Client: Let's work through a 64-residue minibinder against the ribosomal silencing factor RsfS from a Clostridiaceae bacterium, one change at a time. The target, possibly a single domain of the protein, reads: MDNKLMELVEKIVQVIDDKHGEDILALDISKVSSICDYFIITTGASIRQVKSICDEIEDQLAKIDVIPRHKEGYHNGKWILLDYGDIVIHIFHEEDRGFYSLERIWKDAEIVNIDKAVKDNI
The starting binder reads: SNLSPAEEEAEFQKKKKIIFALIDKALKKGKIEDAEDADELRDIVVKHPGASDFLIRFFKSLLQ

Structure prediction before any mutation:
Amino acid sequence: MDNKLMELVEKIVQVIDDKHGEDILALDISKVSSICDYFIITTGASIRQVKSICDEIEDQLAKIDVIPRHKEGYHNGKWILLDYGDIVIHIFHEEDRGFYSLERIWKDAEIVNIDKAVKDNI
Amino acid sequence: SNLSPAEEEAEFQKKKKIIFALIDKALKKGKIEDAEDADELRDIVVKHPGASDFLIRFFKSLLQ
């Protein structure tokens, strides 16, 4: 595992947590699919929050010269996809987090331990 | 946008056909567990036209 890539995953998770994203999940996809190395998935309680999470991720990563290859779904805000190549970020509105069929396809992916990147649990 | 609403709909219908064919193939290869899961994925495709390009790439990668 590349330490720089894992540091980026942790930074993204921290940004999401700071913006109060819910149900944050990081998955190691590299053994399941060639599309990327990591998925990061989170939920916003409103369309406004989903867009705010997306905006903050982009702003923070731009400060370190990390720019997405592709961004989809921003206007609608029900499912925003940020494609950074090795990392693909999925930001769902909570009513649309029910993409369990899509999540079932990557159910065999290893869950990445993100405890370090989120605020103290206690 | 450069595309009229009718052109955007036609472009989506083209991508939808591609994704549905990939879903059918994935089901036959056991990458999608059963027909109910395939139907749920088709519903996702219809509900989220903005994700069409990602879904094409995703299913192509799944099928290699």
Where on the target does the binder sit?

Consultant: The modeled site joins a strand surface (F39, H70, E72, W79, L81, D83, V88, H90) to a helix running from R97 to W106, with loop residues such as S33, I35, G73, N76 and D96 around them. It mixes greasy and aromatic patches with charges of both signs. All of this, structures and rankings alike, is computed and has yet to be tested in the laboratory. The start itself can't be placed reliably on the target, so its contacts are unknown.

Client: The first variant is F54E, in helix 3. What happens?

Consultant: The old phenylalanine has no dependable contacts to list. The variant ranks worse, so the start remains the incumbent. E54 can't be placed reliably either, but trading a large nonpolar ring for a negative charge plausibly costs greasy contact.

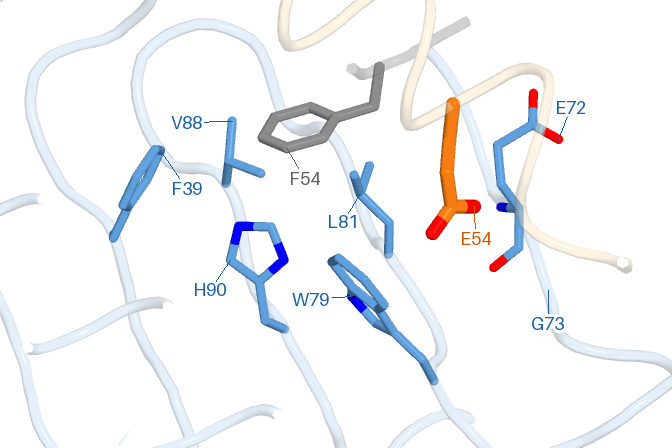
Close-up of F54E, with the old side chain gray, the new one orange and target residues including F39, E72, W79, L81 and H90 blue. Dashes in these pictures mark polar contacts in a single prediction; only those that persist from model to model count as bonds in the text.

Client: And F58Y, one turn further along helix 3? It keeps the ring and adds a hydroxyl.

Consultant: F58 has no reliable contacts in the incumbent. The variant ranks level with it, and the start stays. Y58 is also without a trustworthy position; the likeness of the two rings may be why little changes.

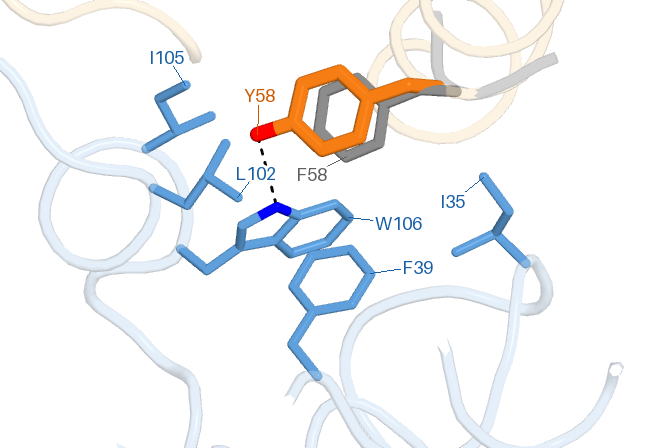
Close-up of F58Y, with target residues I35, F39, L102, I105 and W106.

Client: Now two replacements in helix 2, D37G+I44P. One removes a charged side chain, the other brings in proline.

Consultant: Neither old residue has a known partner. The pair ranks about even with the incumbent, which is kept. G37 only grazes the target's I105, and P44 only grazes W79. Such marginal touches offer little to gain.

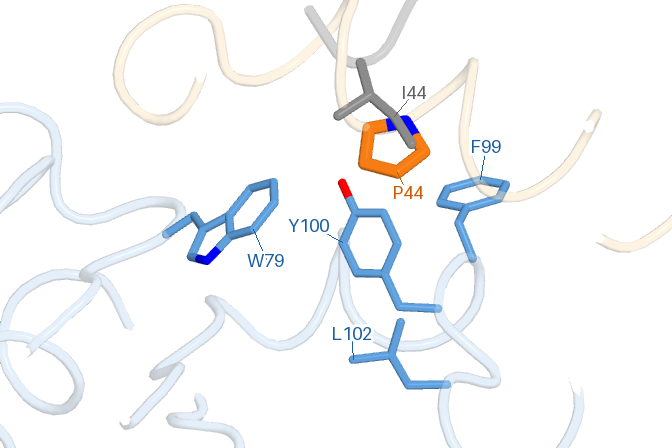
Close-up of I44P, with target residues W79, F99, Y100 and L102.

Client: What about K31R, in the loop before helix 2? The positive charge stays.

Consultant: K31 has no established contact. The variant ranks much the same, so the start is still the incumbent. R31 has no dependable placement, and keeping the charge fits the lack of change.

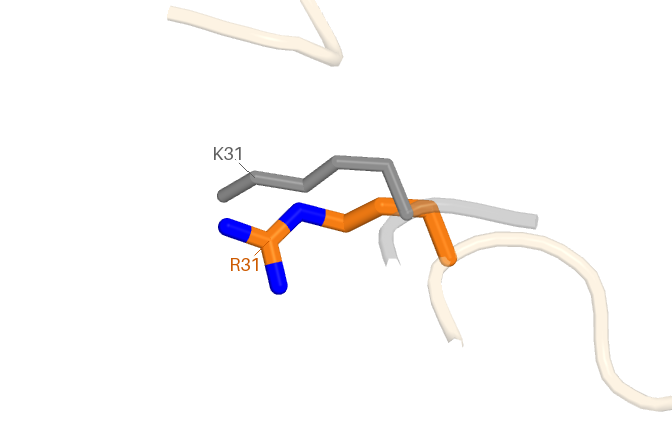
Close-up of K31R, with no target residue close enough to be drawn.

Client: L41M, in helix 2, swaps one nonpolar side chain for another. Does it matter?

Consultant: L41's contacts are unknown in the incumbent. The ranking hardly moves, and the start is retained. M41 rests against I105, a nonpolar pairing that leucine could plausibly make too.

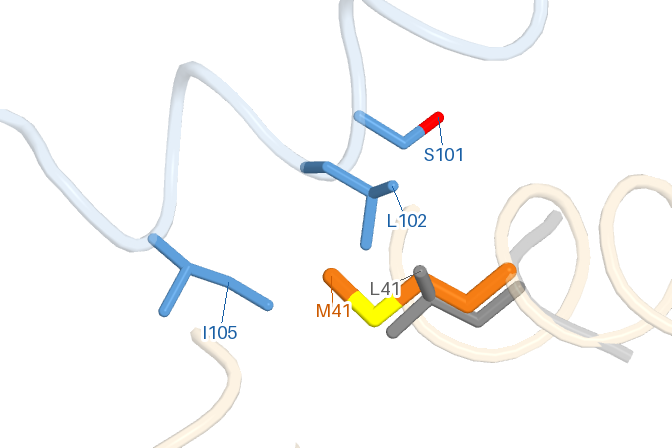
Close-up of L41M, with target residues S101, L102 and I105.

Client: Then E33S+L55W: a loop glutamate becomes serine, and a helix 3 leucine becomes tryptophan.

Consultant: Again, neither old residue has a reliable partner. The variant ranks on a par with the incumbent, which stays. Yet the new contacts look rich: S33's side chain hydrogen-bonds to the backbone of R104 and I105, its own backbone bonds to that of I105, and W55 lies against W79 and W106. The contacts don't explain why this brings no gain.

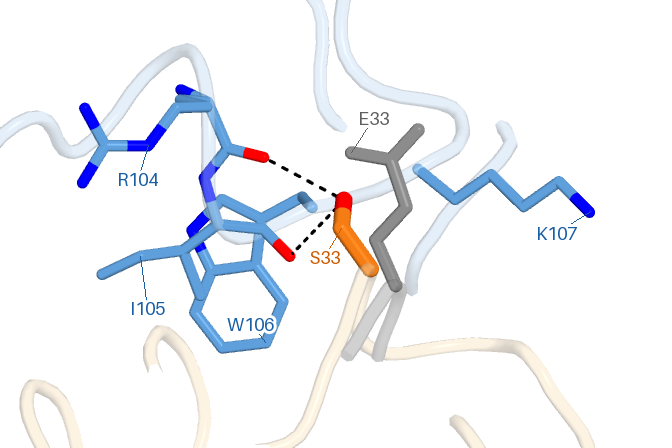
Close-up of E33S, the old binder laid onto the new pose, with target residues R104, I105, W106 and K107.

Client: D37E+F58I keeps the charge at 37 but gives up the ring at 58. Where does that land?

Consultant: Both old residues lack dependable contacts. The variant ranks about equal, and the start remains. E37 finds no lasting partner, while I58 sits against I35 and W106. Isoleucine is still bulky and nonpolar, which may be enough here.

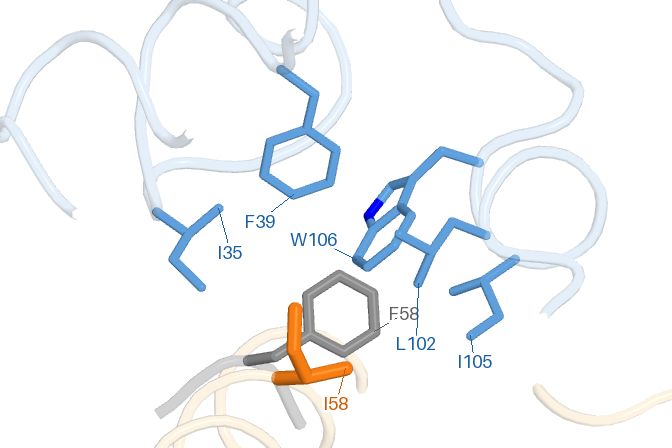
Close-up of F58I, with target residues I35, F39, L102, I105 and W106.

Client: F58V+S61Y makes 58 smaller still and puts a large ring at 61, both in helix 3.

Consultant: There are no reliable old contacts at either position. This one ranks worse, and the incumbent is unchanged. V58 and Y61 can't be placed with confidence. Lost bulk at 58 or added bulk at 61 could be to blame; the pair doesn't separate them.

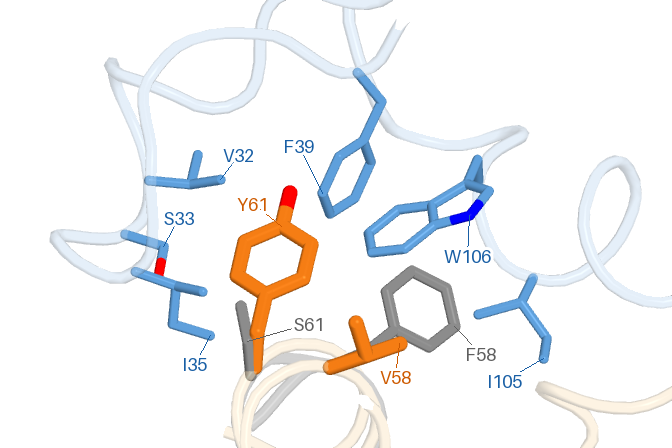
Close-up of F58V+S61Y, the old binder laid onto the new pose, with target residues V32, S33, I35, F39, I105 and W106.

Client: How about E40D+L62F? The acid in helix 2 gets shorter, and a helix 3 leucine becomes aromatic.

Consultant: Neither E40 nor L62 has a settled partner. The variant ranks no differently to speak of, so the start is kept. D40 and F62 remain unplaced. Both replacements preserve the character of the side chain, charged or nonpolar, which fits a flat result.

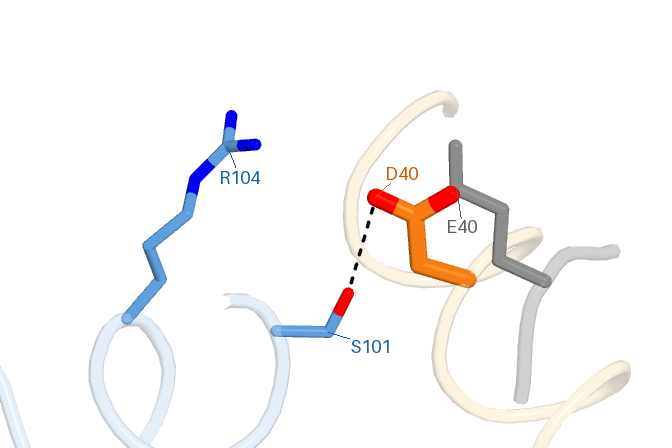
Close-up of E40D, with target residues S101 and R104.

Client: Next, three together: E40K+L41P in helix 2 and F59N in helix 3.

Consultant: The old contacts are unknown at all three. The variant ranks worse, and the start holds its place. None of the new residues is reliably placed. It reverses a charge, puts a helix-disrupting proline at 41 and swaps a ring for a polar amide; any of these could hurt, and nothing here tells them apart.

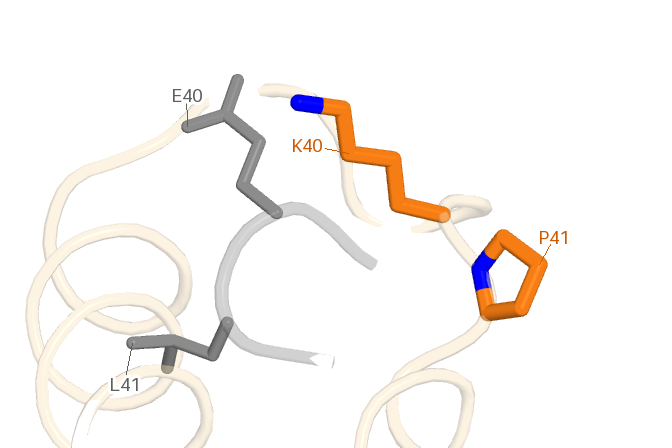
Close-up of E40K+L41P, the old binder laid onto the new pose, with no target residue close enough to be drawn.

Client: A51N is a single replacement in the loop before helix 3, a small nonpolar residue for a polar amide.

Consultant: A51 has no known contact. The variant ranks far better and becomes the incumbent. The complex now has a pose clear enough to read: N51's side chain hydrogen-bonds to the backbone of W79 and also rests against that residue. Alanine's side chain can't form a hydrogen bond, which probably accounts for much of the difference.

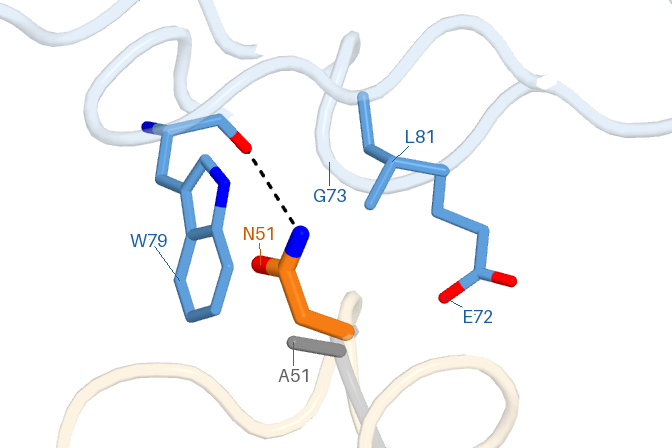
Close-up of A51N, with target residues E72, G73, W79 and L81.

Client: N51R+F54M changes that asparagine and the nearby phenylalanine. What does F54 do now?

Consultant: In the incumbent, F54's ring lies against I35, W79, L81 and H90, and its backbone hydrogen-bonds to E72, while N51 holds W79. The variant ranks far worse, so the A51N design stays. Neither R51 nor M54 has a dependable position. Losing the amide and losing the ring are both plausible causes, and they aren't separated.

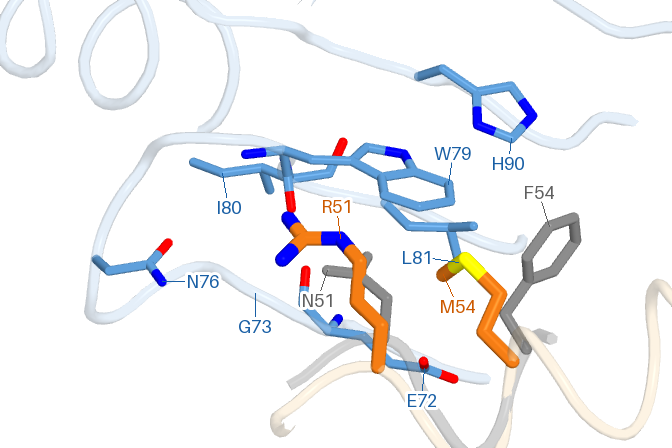
Close-up of N51R+F54M, the variant laid onto the earlier design's pose, with target residues E72, N76, W79, L81 and H90.

Client: D37H+I44V+G50D touches helix 2 twice and the loop once. D37 looks useful, since it faces an arginine.

Consultant: It does form a salt bridge with R104. I44 has only glancing contact with W79, S101 and L102, and G50 with E72 and G73. Even so, the variant ranks better and becomes the incumbent. H37 hydrogen-bonds to the backbone of S101 and stays against R104, V44 nestles against G98, and D50 hydrogen-bonds to N76; H48 loses its contact with D96. The new hydrogen bonds may outweigh the lost salt bridge, but the credit can't be divided among the three.

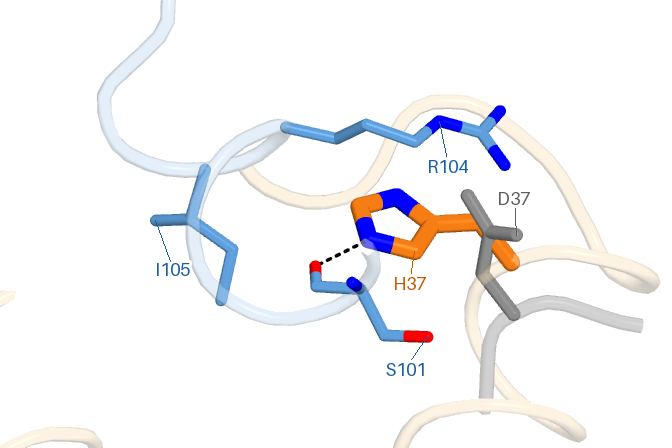
Close-up of D37H, with target residues S101, R104 and I105.

Client: D50N tests one of those positions alone, trading the acid for its amide.

Consultant: D50 hydrogen-bonds to N76 in the incumbent. The variant ranks worse, and D50 is retained. N50 merely brushes E72, G73 and N76. Asparagine can hydrogen-bond too, so polarity alone isn't enough; the acid seems to suit N76 better.

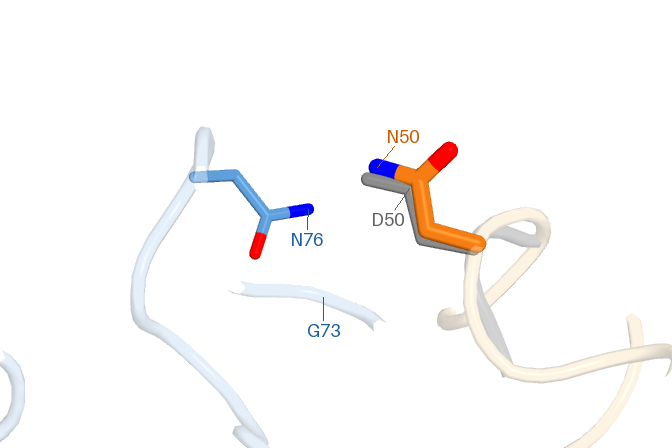
Close-up of D50N, with target residues G73 and N76.

Client: E40Q+D53N+F54H removes two negative charges and exchanges one ring for another, more polar one. D53 sits near an acid, doesn't it?

Consultant: Yes, D53 is close to E72, a like charge. E40 forms a salt bridge with R104, and F54 rests against I35, F39, W79, L81 and H90. The variant ranks far worse, and the incumbent stands. Q40 keeps only a hydrogen bond to R104, N53 grazes E72, and H54 loses I35 and F39 while its backbone still bonds to E72. V44 gains L102 and S61 gains I35, without rescuing the ranking. The lost salt bridge and the smaller greasy contact are likely causes, though not separable ones.

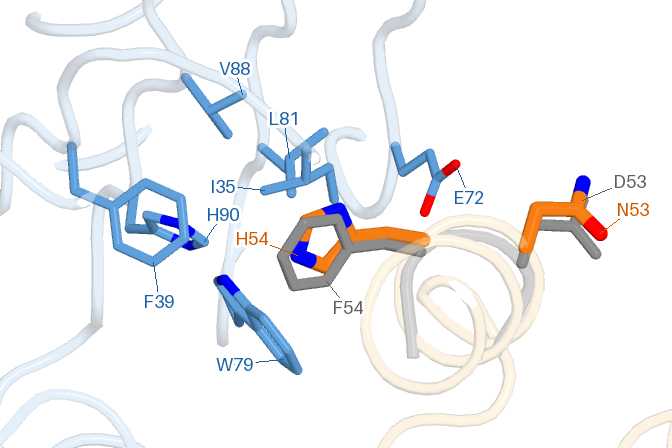
Close-up of D53N+F54H, with target residues I35, F39, E72, W79, L81 and H90.

Client: A26L+D39S, in helices 1 and 2. Do these residues reach the target at all?

Consultant: Neither has a lasting contact with it. The variant nevertheless ranks better and becomes the incumbent. L26 and S39 don't hold on to the target either, so the contacts don't explain the gain. An effect on the binder's own fold is possible, but that is a guess.

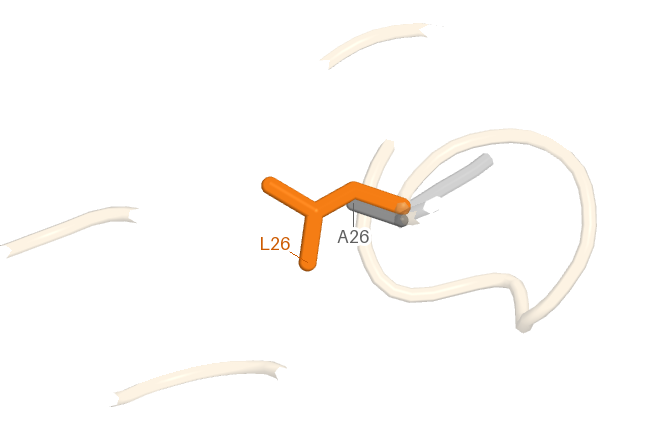
Close-up of A26L, with no target residue close enough to be drawn.

Client: V44E+L55V puts an acid in helix 2 and trims a side chain in helix 3.

Consultant: V44 lies against G98 and L102, and L55 against W79. The variant ranks far worse, so the incumbent stays. E44 has only slight contact with F99 and S101, and V55 scarcely reaches W79. E40 loses its hydrogen bond to S101, and H48 trades its hydrogen bond to D96 for looser contact, while F59 gains L102. A charge where a nonpolar residue met the helix is a likely problem, with the smaller residue at 55 perhaps adding to it.

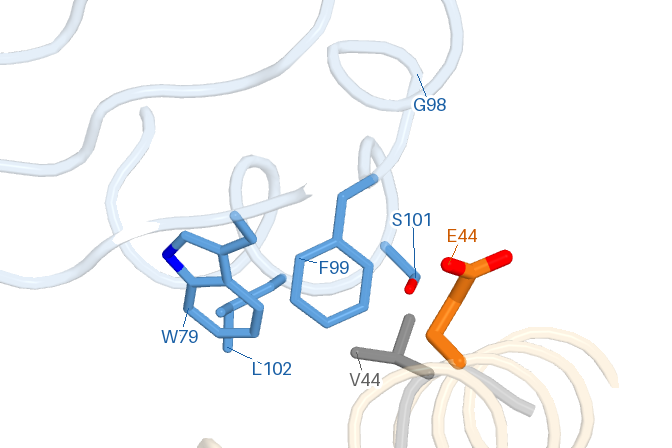
Close-up of V44E, with target residues W79, G98, F99, S101 and L102.

Client: And H48F, in the loop after helix 2?

Consultant: H48 rests against W79 and hydrogen-bonds to D96. The variant ranks about the same, and H48 is kept. F48 lies against K78, W79 and D96. Its broader nonpolar contact may make up for the lost hydrogen bond.

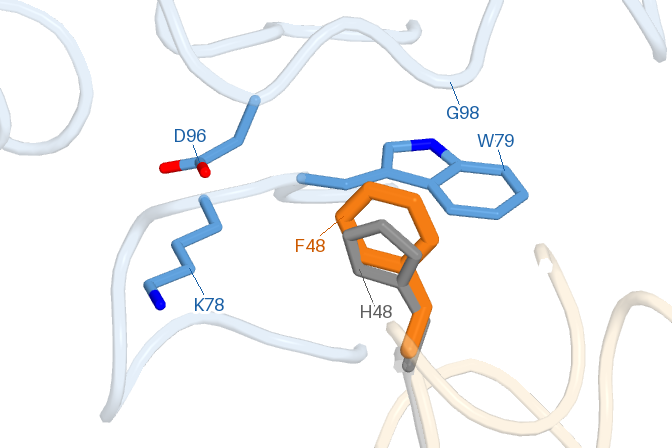
Close-up of H48F, with target residues K78, W79, D96 and G98.

Client: So which design finishes on top?

Consultant: The incumbent carrying A26L, D37H, D39S, I44V, G50D and A51N. It ranks far better than the start, and its modeled interface is well defined. Its sequence is: SNLSPAEEEAEFQKKKKIIFALIDKLLKKGKIEDAEHASELRDVVVKHPDNSDFLIRFFKSLLQ

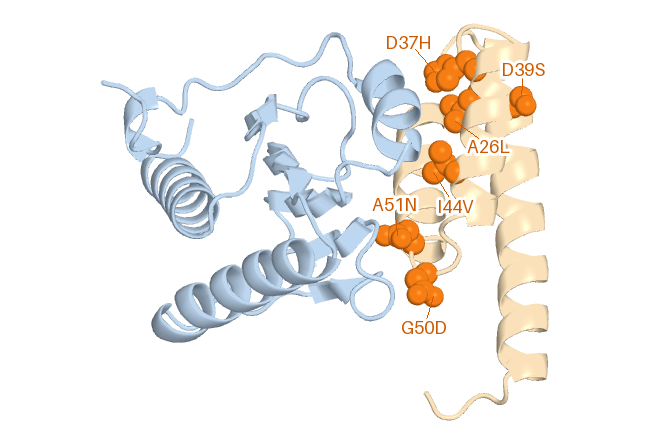
The whole final complex, target pale blue and binder pale orange, with the side chains that differ from the start shown as orange spheres.

Client: What does this target want from a binder, then?

Consultant: The predictions favor an asparagine at 51, bonded to the backbone of W79; that is the clearest single lesson. Next to it, 54 wants a large nonpolar ring against I35, F39, W79, L81 and H90. Glutamate alone ranks worse there, and methionine and histidine appear only in variants that fall far behind, alongside other changes.

Facing the target's helix, 44 suits a small nonpolar residue and 41 a nonpolar one, leucine or methionine. Avoid an acid at 44, though that evidence comes with L55V. Position 40 favors an acid near R104; losing it coincides with worse rankings, but never in isolation. H37 belongs to a successful trio, so its own share is unknown. At 50, aspartate is preferred to asparagine.

Other positions look more forgiving. Histidine and phenylalanine do equally well at 48. At 58, tyrosine and isoleucine hold level, while valine appears in a worse pair; those comparisons rest on a start without a reliable pose, so they are weak guides. R57, which pairs with E72 and D83 in the final model, is untested, as is D53 on its own, despite its like charge near E72. Finally, A26L+D39S is a reminder that residues away from the target can matter to the predicted result too.